Designing a minibinder against Nodulation protein L

The surface of Nodulation protein L that this binder covers is mostly loops, with a few strand residues. It offers asparagines for hydrogen bonding, glycines and alanines that leave backbone accessible, some aromatic and aliphatic side chains, and an arginine.

The target sequence: MSSHIRKFAFEDIGKHDRSTEHELINRYNSLDNEQKDERTALLKEIFAQADEVIINGKLNIVGGKLISLGRKVFINVNVEIAAAAPISIGHHTLISPNVQIQTGTHPVDPTERQQWAFWAKPITIGANVWIGANAIICPGVTIGDHSVIGAGSVVSRDIPACSLAVGNPAQVVRQLTPPDESTLYAKNP

The starting design, a helical minibinder of 63 residues: MIKFKNKEERIKFQQENAKEIQEVQLDIQLKADTESEYIKLMKEEFKKKGVEMTDEEAFLVMF

This is the structural model for those sequences.
């Protein structure tokens, strides 16, 4: 489906005005933890969707209006999320330190790349996913619900639900027991 | 033995020790099946390295 890849004209590179987003992020990053209401309001202004999101450290994102965060998403320190195409992250997902989530890419074809062609592919991360520290989530991948991405992995292909995947490229090494949905999140609704 | 005095000190630790945290986290991800096991093992591994963490701190460092 052509909507999976967004292509940007070379003439438009550098013309996007991100000053409002930069100001909102700078303001968010200047607040103390005790300023919870203002932090929450800013997250709702920055992201397309954010509800009960926990950010441990500074916010480092681009394209917040393309990023939808489910309830109780946890984002640890030094995480970078760059959205030039939609990014969705399901509820209760844990994102460990130094993770990169990157939608941007370029043509492999040298002729197309010579003009600094910039492409973006959406990323879908399911609910109750654990992305281990220093993992890289590449453009266009889908990670299914309840999966674990091993620390240091490069996810360049889709990962099915209920899977532990590790390596570069990340590959499933173990199936995880699907949760009992009737009791899931009872202790952390 | 190091104990974090505040959030800023924990975050600095996470930033300065990213590679070690990655190595420990991957090993734990391959061995353990439950959150309580992950937290217990994380605390044990970093205690060996001179860092004592509460359950909450281990959660924040691990996840």
């Amino acid at each position: 489906m052509s909507s999976h890849i967004r292509k940007f004209a070379f003439e438009d590179i550098g013309k996007h005005d991100r000053s409002t987003e930069h100001e909102l992020i700078n303001r968010y990053n200047s607040l103390d933890n005790e300023q919870k209401d203002e932090r929450t309001a800013l997250l709702k202004e920055i992201f397309a969707q954010a509800d009960e999101v926990i950010i441990n450290g500074k916010l480092n994102i681009v394209g917040g209006k393309l990023i939808s965060l489910g309830r109780k998403v946890f984002i640890n320190v030094n995480v970078e999320i760059a959205a030039a195409a939609p990014i969705s992250i399901g509820h209760h997902t844990l994102i460990s330190p130094n993770v990169q989530i990157q939608t941007g890419t370029h043509p492999v074809d040298p002729t197309e790349r010579q003009q600094w062609a910039f492409w973006a592919k959406p990323i879908t991360i399911g609910a109750n996913v654990w992305i281990g520290a220093n993992a890289i989530i590449c453009p266009g991948v889908t990670i299914g619900d309840h999966s674990v991405i091993g620390a240091g992995s490069v996810v360049s292909r889709d990962i099915p639900a209920c899977s532990l995947a590790v390596g570069n490229p990340a590959q499933v090494v173990r199936q995880l027991t699907p949760p009992d949905e009737s009791t899931l999140y009872a202790k952390n609704p | 033995m190091i104990k974090f005095k505040n959030k800023e000190e924990r975050i600095k630790f996470q930033q300065e020790n990213a590679k070690e945290i990655q190595e420990v986290q991957l090993d734990i991800q391959l061995k353990a099946d439950t959150e309580s096991e992950y937290i217990k093992l994380m605390k044990e591994e970093f205690k060996k390295k001179g860092v004592e963490m509460t359950d909450e701190e281990a959660f924040l460092v691990m996840f």

Every structure and every effect on binding described here is computed, not measured. Swaps are always in the binder, and each mutant is built on and compared with the baseline, the best design so far.

Leu60, in the binder's fourth helix, rests against target Phe74, and its backbone hydrogen-bonds to target Asn76. Is predicted binding preserved, improved or reduced following p.Leu60Ala? Preserved, and the baseline stays. Alanine keeps the backbone bond but loses Phe74, suggesting that leucine's packing adds little.

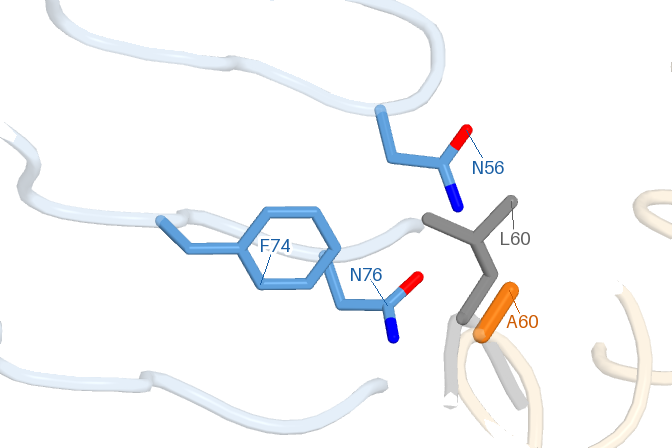
The p.Leu60Ala swap, with the old side chain gray, the new one orange, and target Asn56, Phe74 and Asn76 blue. The close-ups each come from a single predicted structure, whose polar contacts are dashed; the discussion ignores those that don't recur across predictions.

In the second helix, binder Gln22 hydrogen-bonds to target Asn134 and touches Ala151 and Gly152, while binder Asp33, in a loop, forms a salt bridge with target Arg174. Would p.Gln22Val with p.Asp33Asn be expected to raise or lower binding? Lower it, most likely, so both are dropped. The mutant cannot be placed reliably. Losing either the hydrogen-bonding amide or the charge could be responsible.

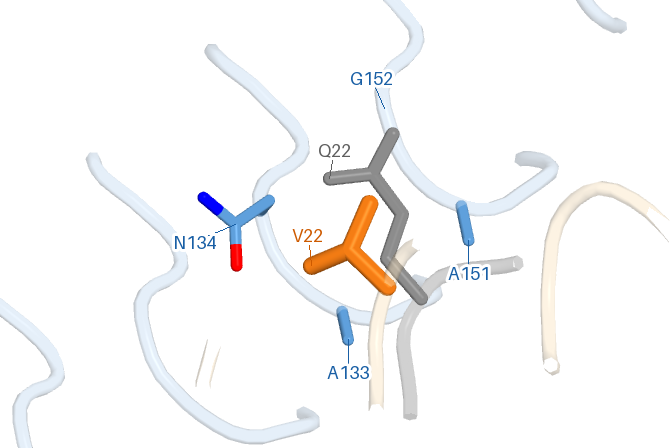
The p.Gln22Val swap beside target Ala133, Asn134, Ala151 and Gly152.

Binder Ile11 touches target Val77. Binder Gln25 lies against target Trp130, Gly132, Ala133 and Ala151, hydrogen-bonding to Ser96 and the Ala133 backbone. Does p.Ile11Met with p.Gln25Trp raise predicted binding? It doesn't; it lowers it, and the baseline stands. No trustworthy bound arrangement emerges. Tryptophan may be too bulky so near the target's backbone, though its effect is not isolated.

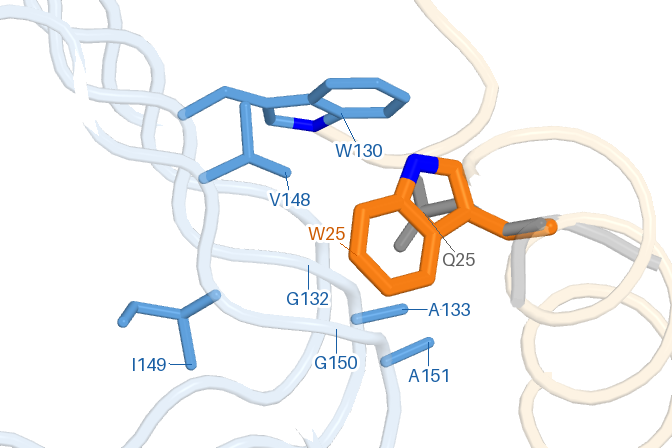
The p.Gln25Trp swap laid onto the earlier design's pose, with target Trp130, Gly132, Ala133 and Val148 through Ala151.

Binder Gln14 hydrogen-bonds to target Asn76 and touches Val77, binder Lys31 has no steady partner, and binder Tyr38 leans on target Trp130. Would a mutant with p.Gln14Leu, p.Lys31Glu and p.Tyr38Met be predicted to bind less well? No, about as well, and the baseline is unchanged. Leucine still meets Val77 and methionine Trp130, so neither the hydrogen bond nor the tyrosine ring seems essential.

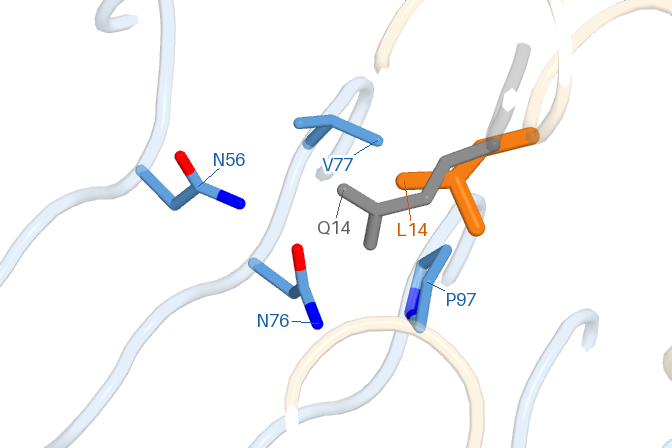
The p.Gln14Leu swap near target Asn56, Asn76, Val77 and Pro97.

Binder Gln14 thus still meets target Asn76 and Val77, while binder Ala18 offers only a backbone hydrogen bond to target Asn134. Does p.Gln14Met with p.Ala18Gln undermine the baseline's modelled binding? No, it builds on it, and both swaps are kept. Methionine gives up Asn76 and lies against target Val77 and Pro97. Glutamine retains the backbone bond and reaches target Asn98, touching it and hydrogen-bonding to it. Pairing amide with amide plausibly helps, though the swaps may share the credit.

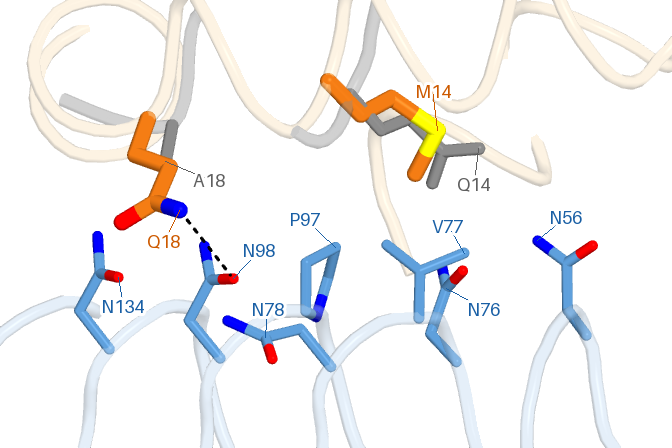
The p.Gln14Met and p.Ala18Gln swaps with target Asn76, Val77, Pro97, Asn98 and Asn134.

Return to binder Leu60, beside target Phe74 and Asn76. What does p.Leu60Tyr do to the computed strength of the complex? It strengthens it, and tyrosine joins the baseline. Both contacts remain and the ring also reaches target Asn56, although binder Gln25 eases away from target Ala133. Since alanine matches leucine here, the benefit probably comes from reach that neither has.

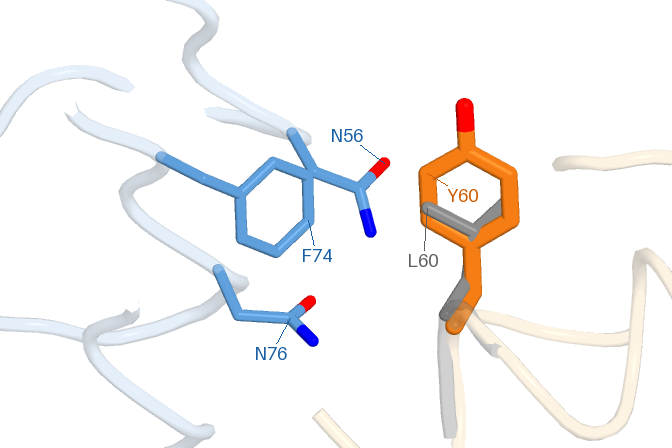
The p.Leu60Tyr swap with target Asn56, Phe74 and Asn76.

The binder's Met14 touches target Val77, its Gln18 engages target Asn98 and Asn134, and its Asp33 pairs with target Arg174. Is predicted binding preserved, improved or reduced following p.Met14Glu, p.Gln18Glu and p.Asp33Glu? Greatly reduced, and none is kept. With no dependable placement, we can only infer that two new carboxylates suit this uncharged patch poorly, or that the longer acid disturbs the salt bridge.

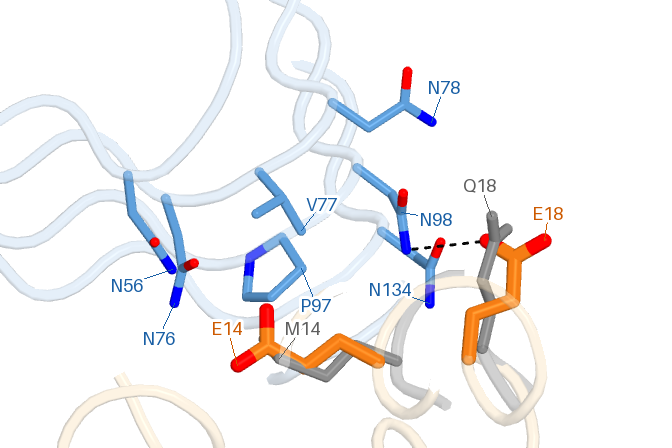
The p.Gln18Glu and p.Met14Glu swaps near target Val77, Pro97, Asn98 and Asn134.

Binder Arg10 hydrogen-bonds to target Asn56, and binder Tyr38 and Met62 both press against target Trp130. Would p.Arg10Asn, p.Tyr38Glu and p.Met62Arg be expected to raise or lower binding? Lower it sharply, most likely, so the baseline holds. How this mutant would sit is uncertain. Burying charges against tryptophan may be costly, but losing the arginine could also matter.

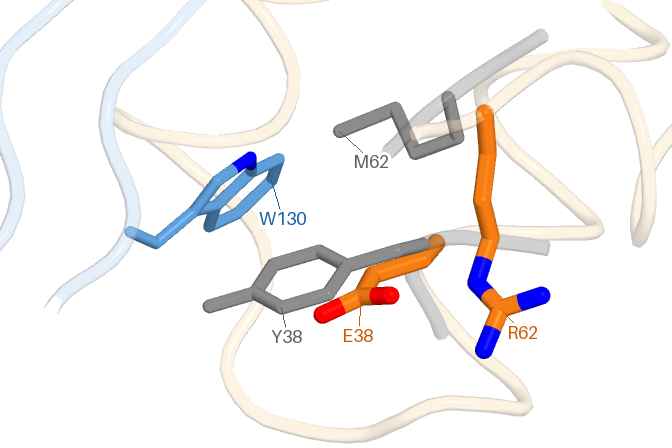
The p.Met62Arg and p.Tyr38Glu swaps around target Trp130.

Binder Ile2 and Glu57 make no lasting target contact, whereas binder Tyr38, in the third helix, meets target Trp130. Do p.Ile2Leu, p.Tyr38Gln and p.Glu57Asp together raise predicted binding? They do, and all three go forward. Glutamine also lies against Trp130 and the other two remain unengaged, so the contacts do not explain the gain.

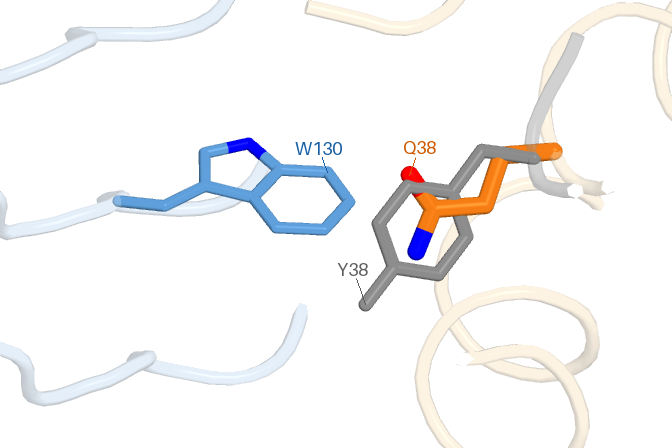
The p.Tyr38Gln swap beside target Trp130.

Binder Met62, in the fourth helix, also touches target Trp130. Would the p.Met62Leu mutant be expected to bind less well than the baseline? No, about as well, and methionine stays. Leucine makes the same contact, suggesting that either nonpolar side chain serves.

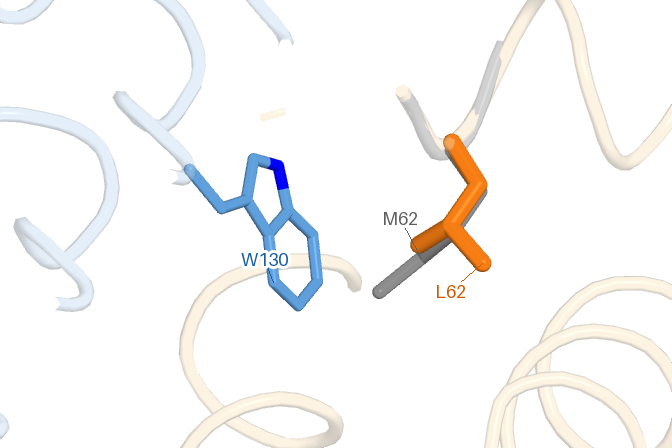
The p.Met62Leu swap beside target Trp130.

Binder Gln18 hydrogen-bonds to target Asn98, and binder Gln38 touches target Trp130. Does p.Gln18Ala with p.Gln38Ser undermine the baseline's predicted binding? Yes, it does, so both glutamines remain. Alanine keeps only the backbone bond to target Asn134, and serine finds no steady partner. Both seem too short, though their costs cannot be separated.

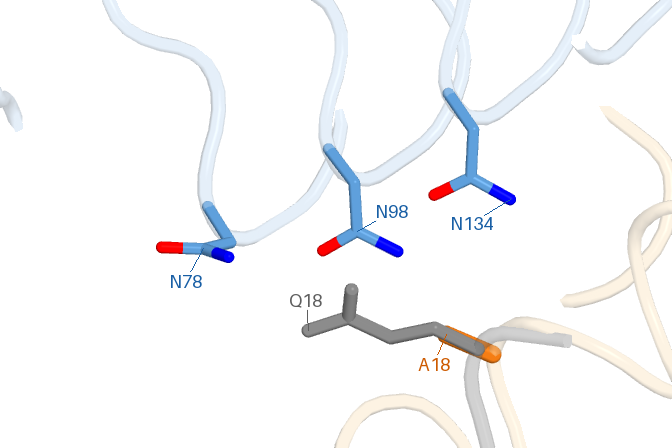
The p.Gln18Ala swap with target Asn78, Asn98 and Asn134.

Binder Gln25 spans target Trp130, Gly132, Ala133 and Ala151, and hydrogen-bonds to the Ala133 backbone. What does p.Gln25Ala do to the modelled strength of the complex? Nothing notable, and the baseline stays. Alanine only grazes Ala151, while binder Leu26 picks up target Val166. That contact may compensate, or glutamine may contribute less than its many neighbours suggest.

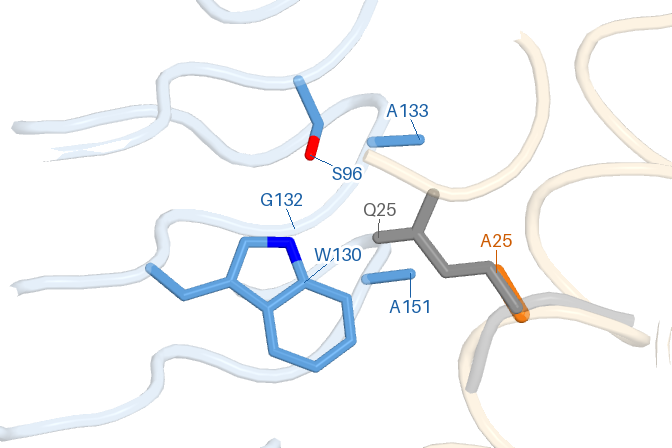
The p.Gln25Ala swap among target Ser96, Trp130, Gly132, Ala133 and Ala151.

In the first helix, binder Lys7 hydrogen-bonds to target Asn33, and binder Gln15 has no steady contact. Is predicted binding preserved, improved or reduced following p.Lys7Ser and p.Gln15Leu? Improved, and both enter the baseline. Serine lets go of the target, but leucine settles against target Val77 and Asn78. The new packing is a plausible cause, although neither swap is tested alone.

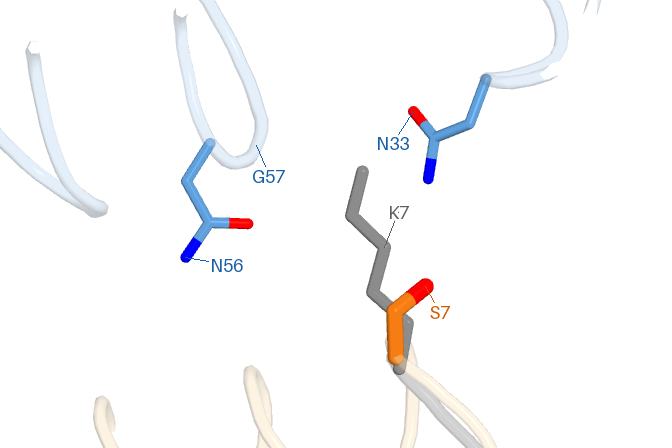
The p.Lys7Ser swap with target Asn33, Asn56 and Gly57.

The binder's terminal Phe63 touches target Leu94 and Trp130, with a backbone hydrogen bond to Ser96, and binder Gln25 still bonds to target Ala133. Would p.Gln25Leu with p.Phe63Leu be expected to raise or lower binding? Lower it greatly, most likely, and both are discarded. Binder Leu25 keeps the packing without the hydrogen bond. Binder Leu63 trades Trp130 for target Phe74 and adds a backbone bond with Ser96. Binder Phe59 and Tyr60 lose target Phe74 and Asn56 respectively, though binder Leu26 gains target Val166. Since alanine is tolerated at position 25, suspicion falls mainly on the lost ring.

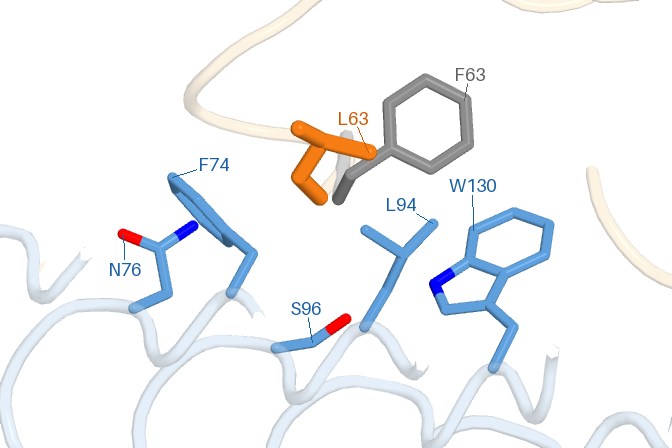
The p.Phe63Leu swap with target Phe74, Asn76, Leu94, Ser96 and Trp130.

Binder Gln29 touches target Trp130 and Gly150 and hydrogen-bonds to the backbone of Ile149 and Ala151. Binder Gln22 and Asp33 pair with target Asn134 and Arg174 respectively. Do p.Gln22Met, p.Gln29Met and p.Asp33Trp raise computed binding? They don't; they lower it steeply, and the baseline stands. The methionines fill much the same places, and tryptophan lies against target Arg174 and Leu176. But those hydrogen bonds and the salt bridge vanish, as does binder Gln18's backbone bond to Asn134. Packing apparently cannot replace this set of polar contacts.

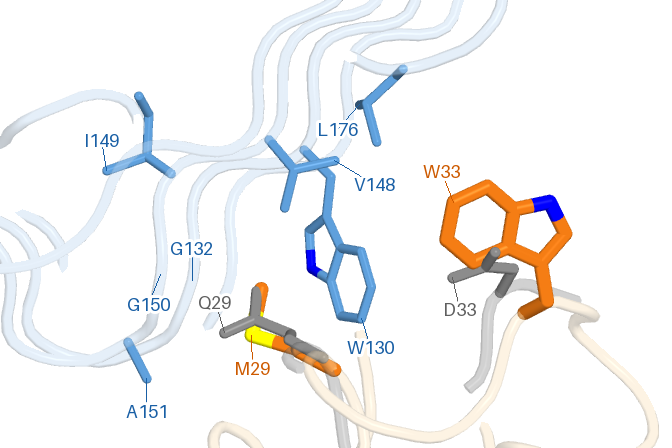
The p.Gln29Met and p.Asp33Trp swaps with target Trp130, Gly132, Val148 through Ala151, and Leu176.

Binder Phe59 rests on target Phe74, and binder Phe63 on target Leu94 and Trp130. Would a mutant with p.Phe59Tyr and p.Phe63Ile be predicted to bind less well? Yes, less well, so both phenylalanines stay. Tyrosine makes no steady contact, and isoleucine, like leucine, leaves Trp130 for Phe74. Binder Gln38 loses Trp130 and binder Tyr60 loses target Asn56, although binder Gln25 and Gln29 gain target Ser96 and Val148 respectively. Poorer cover of Trp130 is again a possible cause, but the tyrosine may contribute.

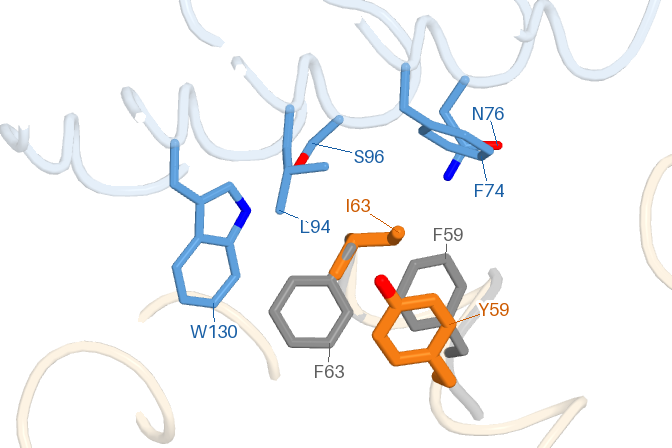
The p.Phe63Ile and p.Phe59Tyr swaps with target Phe74, Asn76, Leu94, Ser96 and Trp130.

The best design overall carries p.Ile2Leu, p.Lys7Ser, p.Gln14Met, p.Gln15Leu, p.Ala18Gln, p.Tyr38Gln, p.Glu57Asp and p.Leu60Tyr. It is predicted to bind far better than the start, and its interface is modelled with confidence.

Its sequence: MLKFKNSEERIKFMLENQKEIQEVQLDIQLKADTESEQIKLMKEEFKKKGVEMTDEDAFYVMF

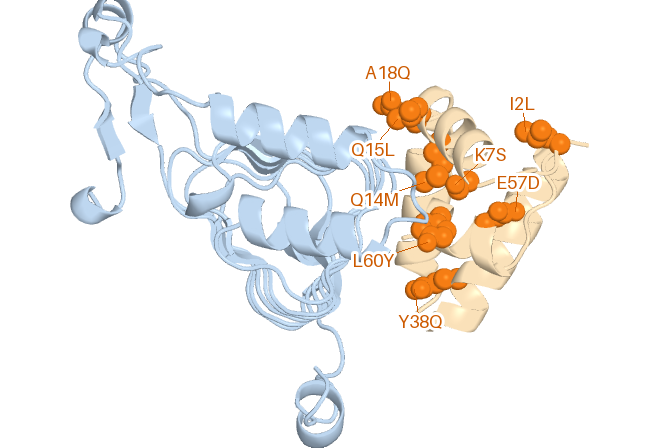
The whole final complex, with the target pale blue, the binder pale orange, and side chains that differ from the start as orange spheres.

What, then, does this target want from a binder? Along the second helix and the following loop, the predictions favor polar partners: glutamines at 18 and 22 for target Asn98 and Asn134, glutamine at 29 for the target backbone at Ile149 and Ala151, and aspartate at 33 for target Arg174. Elsewhere they favor packing: binder Ile11, Met14 and Leu15 around target Val77, binder Phe59 and Tyr60 on target Phe74, with the tyrosine extending to Asn56, and binder Gln38, Phe63 and a methionine or leucine at 62 around target Trp130. Only the gain from Tyr60 is isolated; the other gains come from grouped swaps.

The predictions argue against acids at binder positions 14 and 18, charges beside target Trp130, shortening 18 and 38 together, making 22, 29 and 33 all hydrophobic, and replacing the ring at 63 with a branched aliphatic side chain. Binder position 25 can shrink to alanine, but tryptophan there looks best avoided.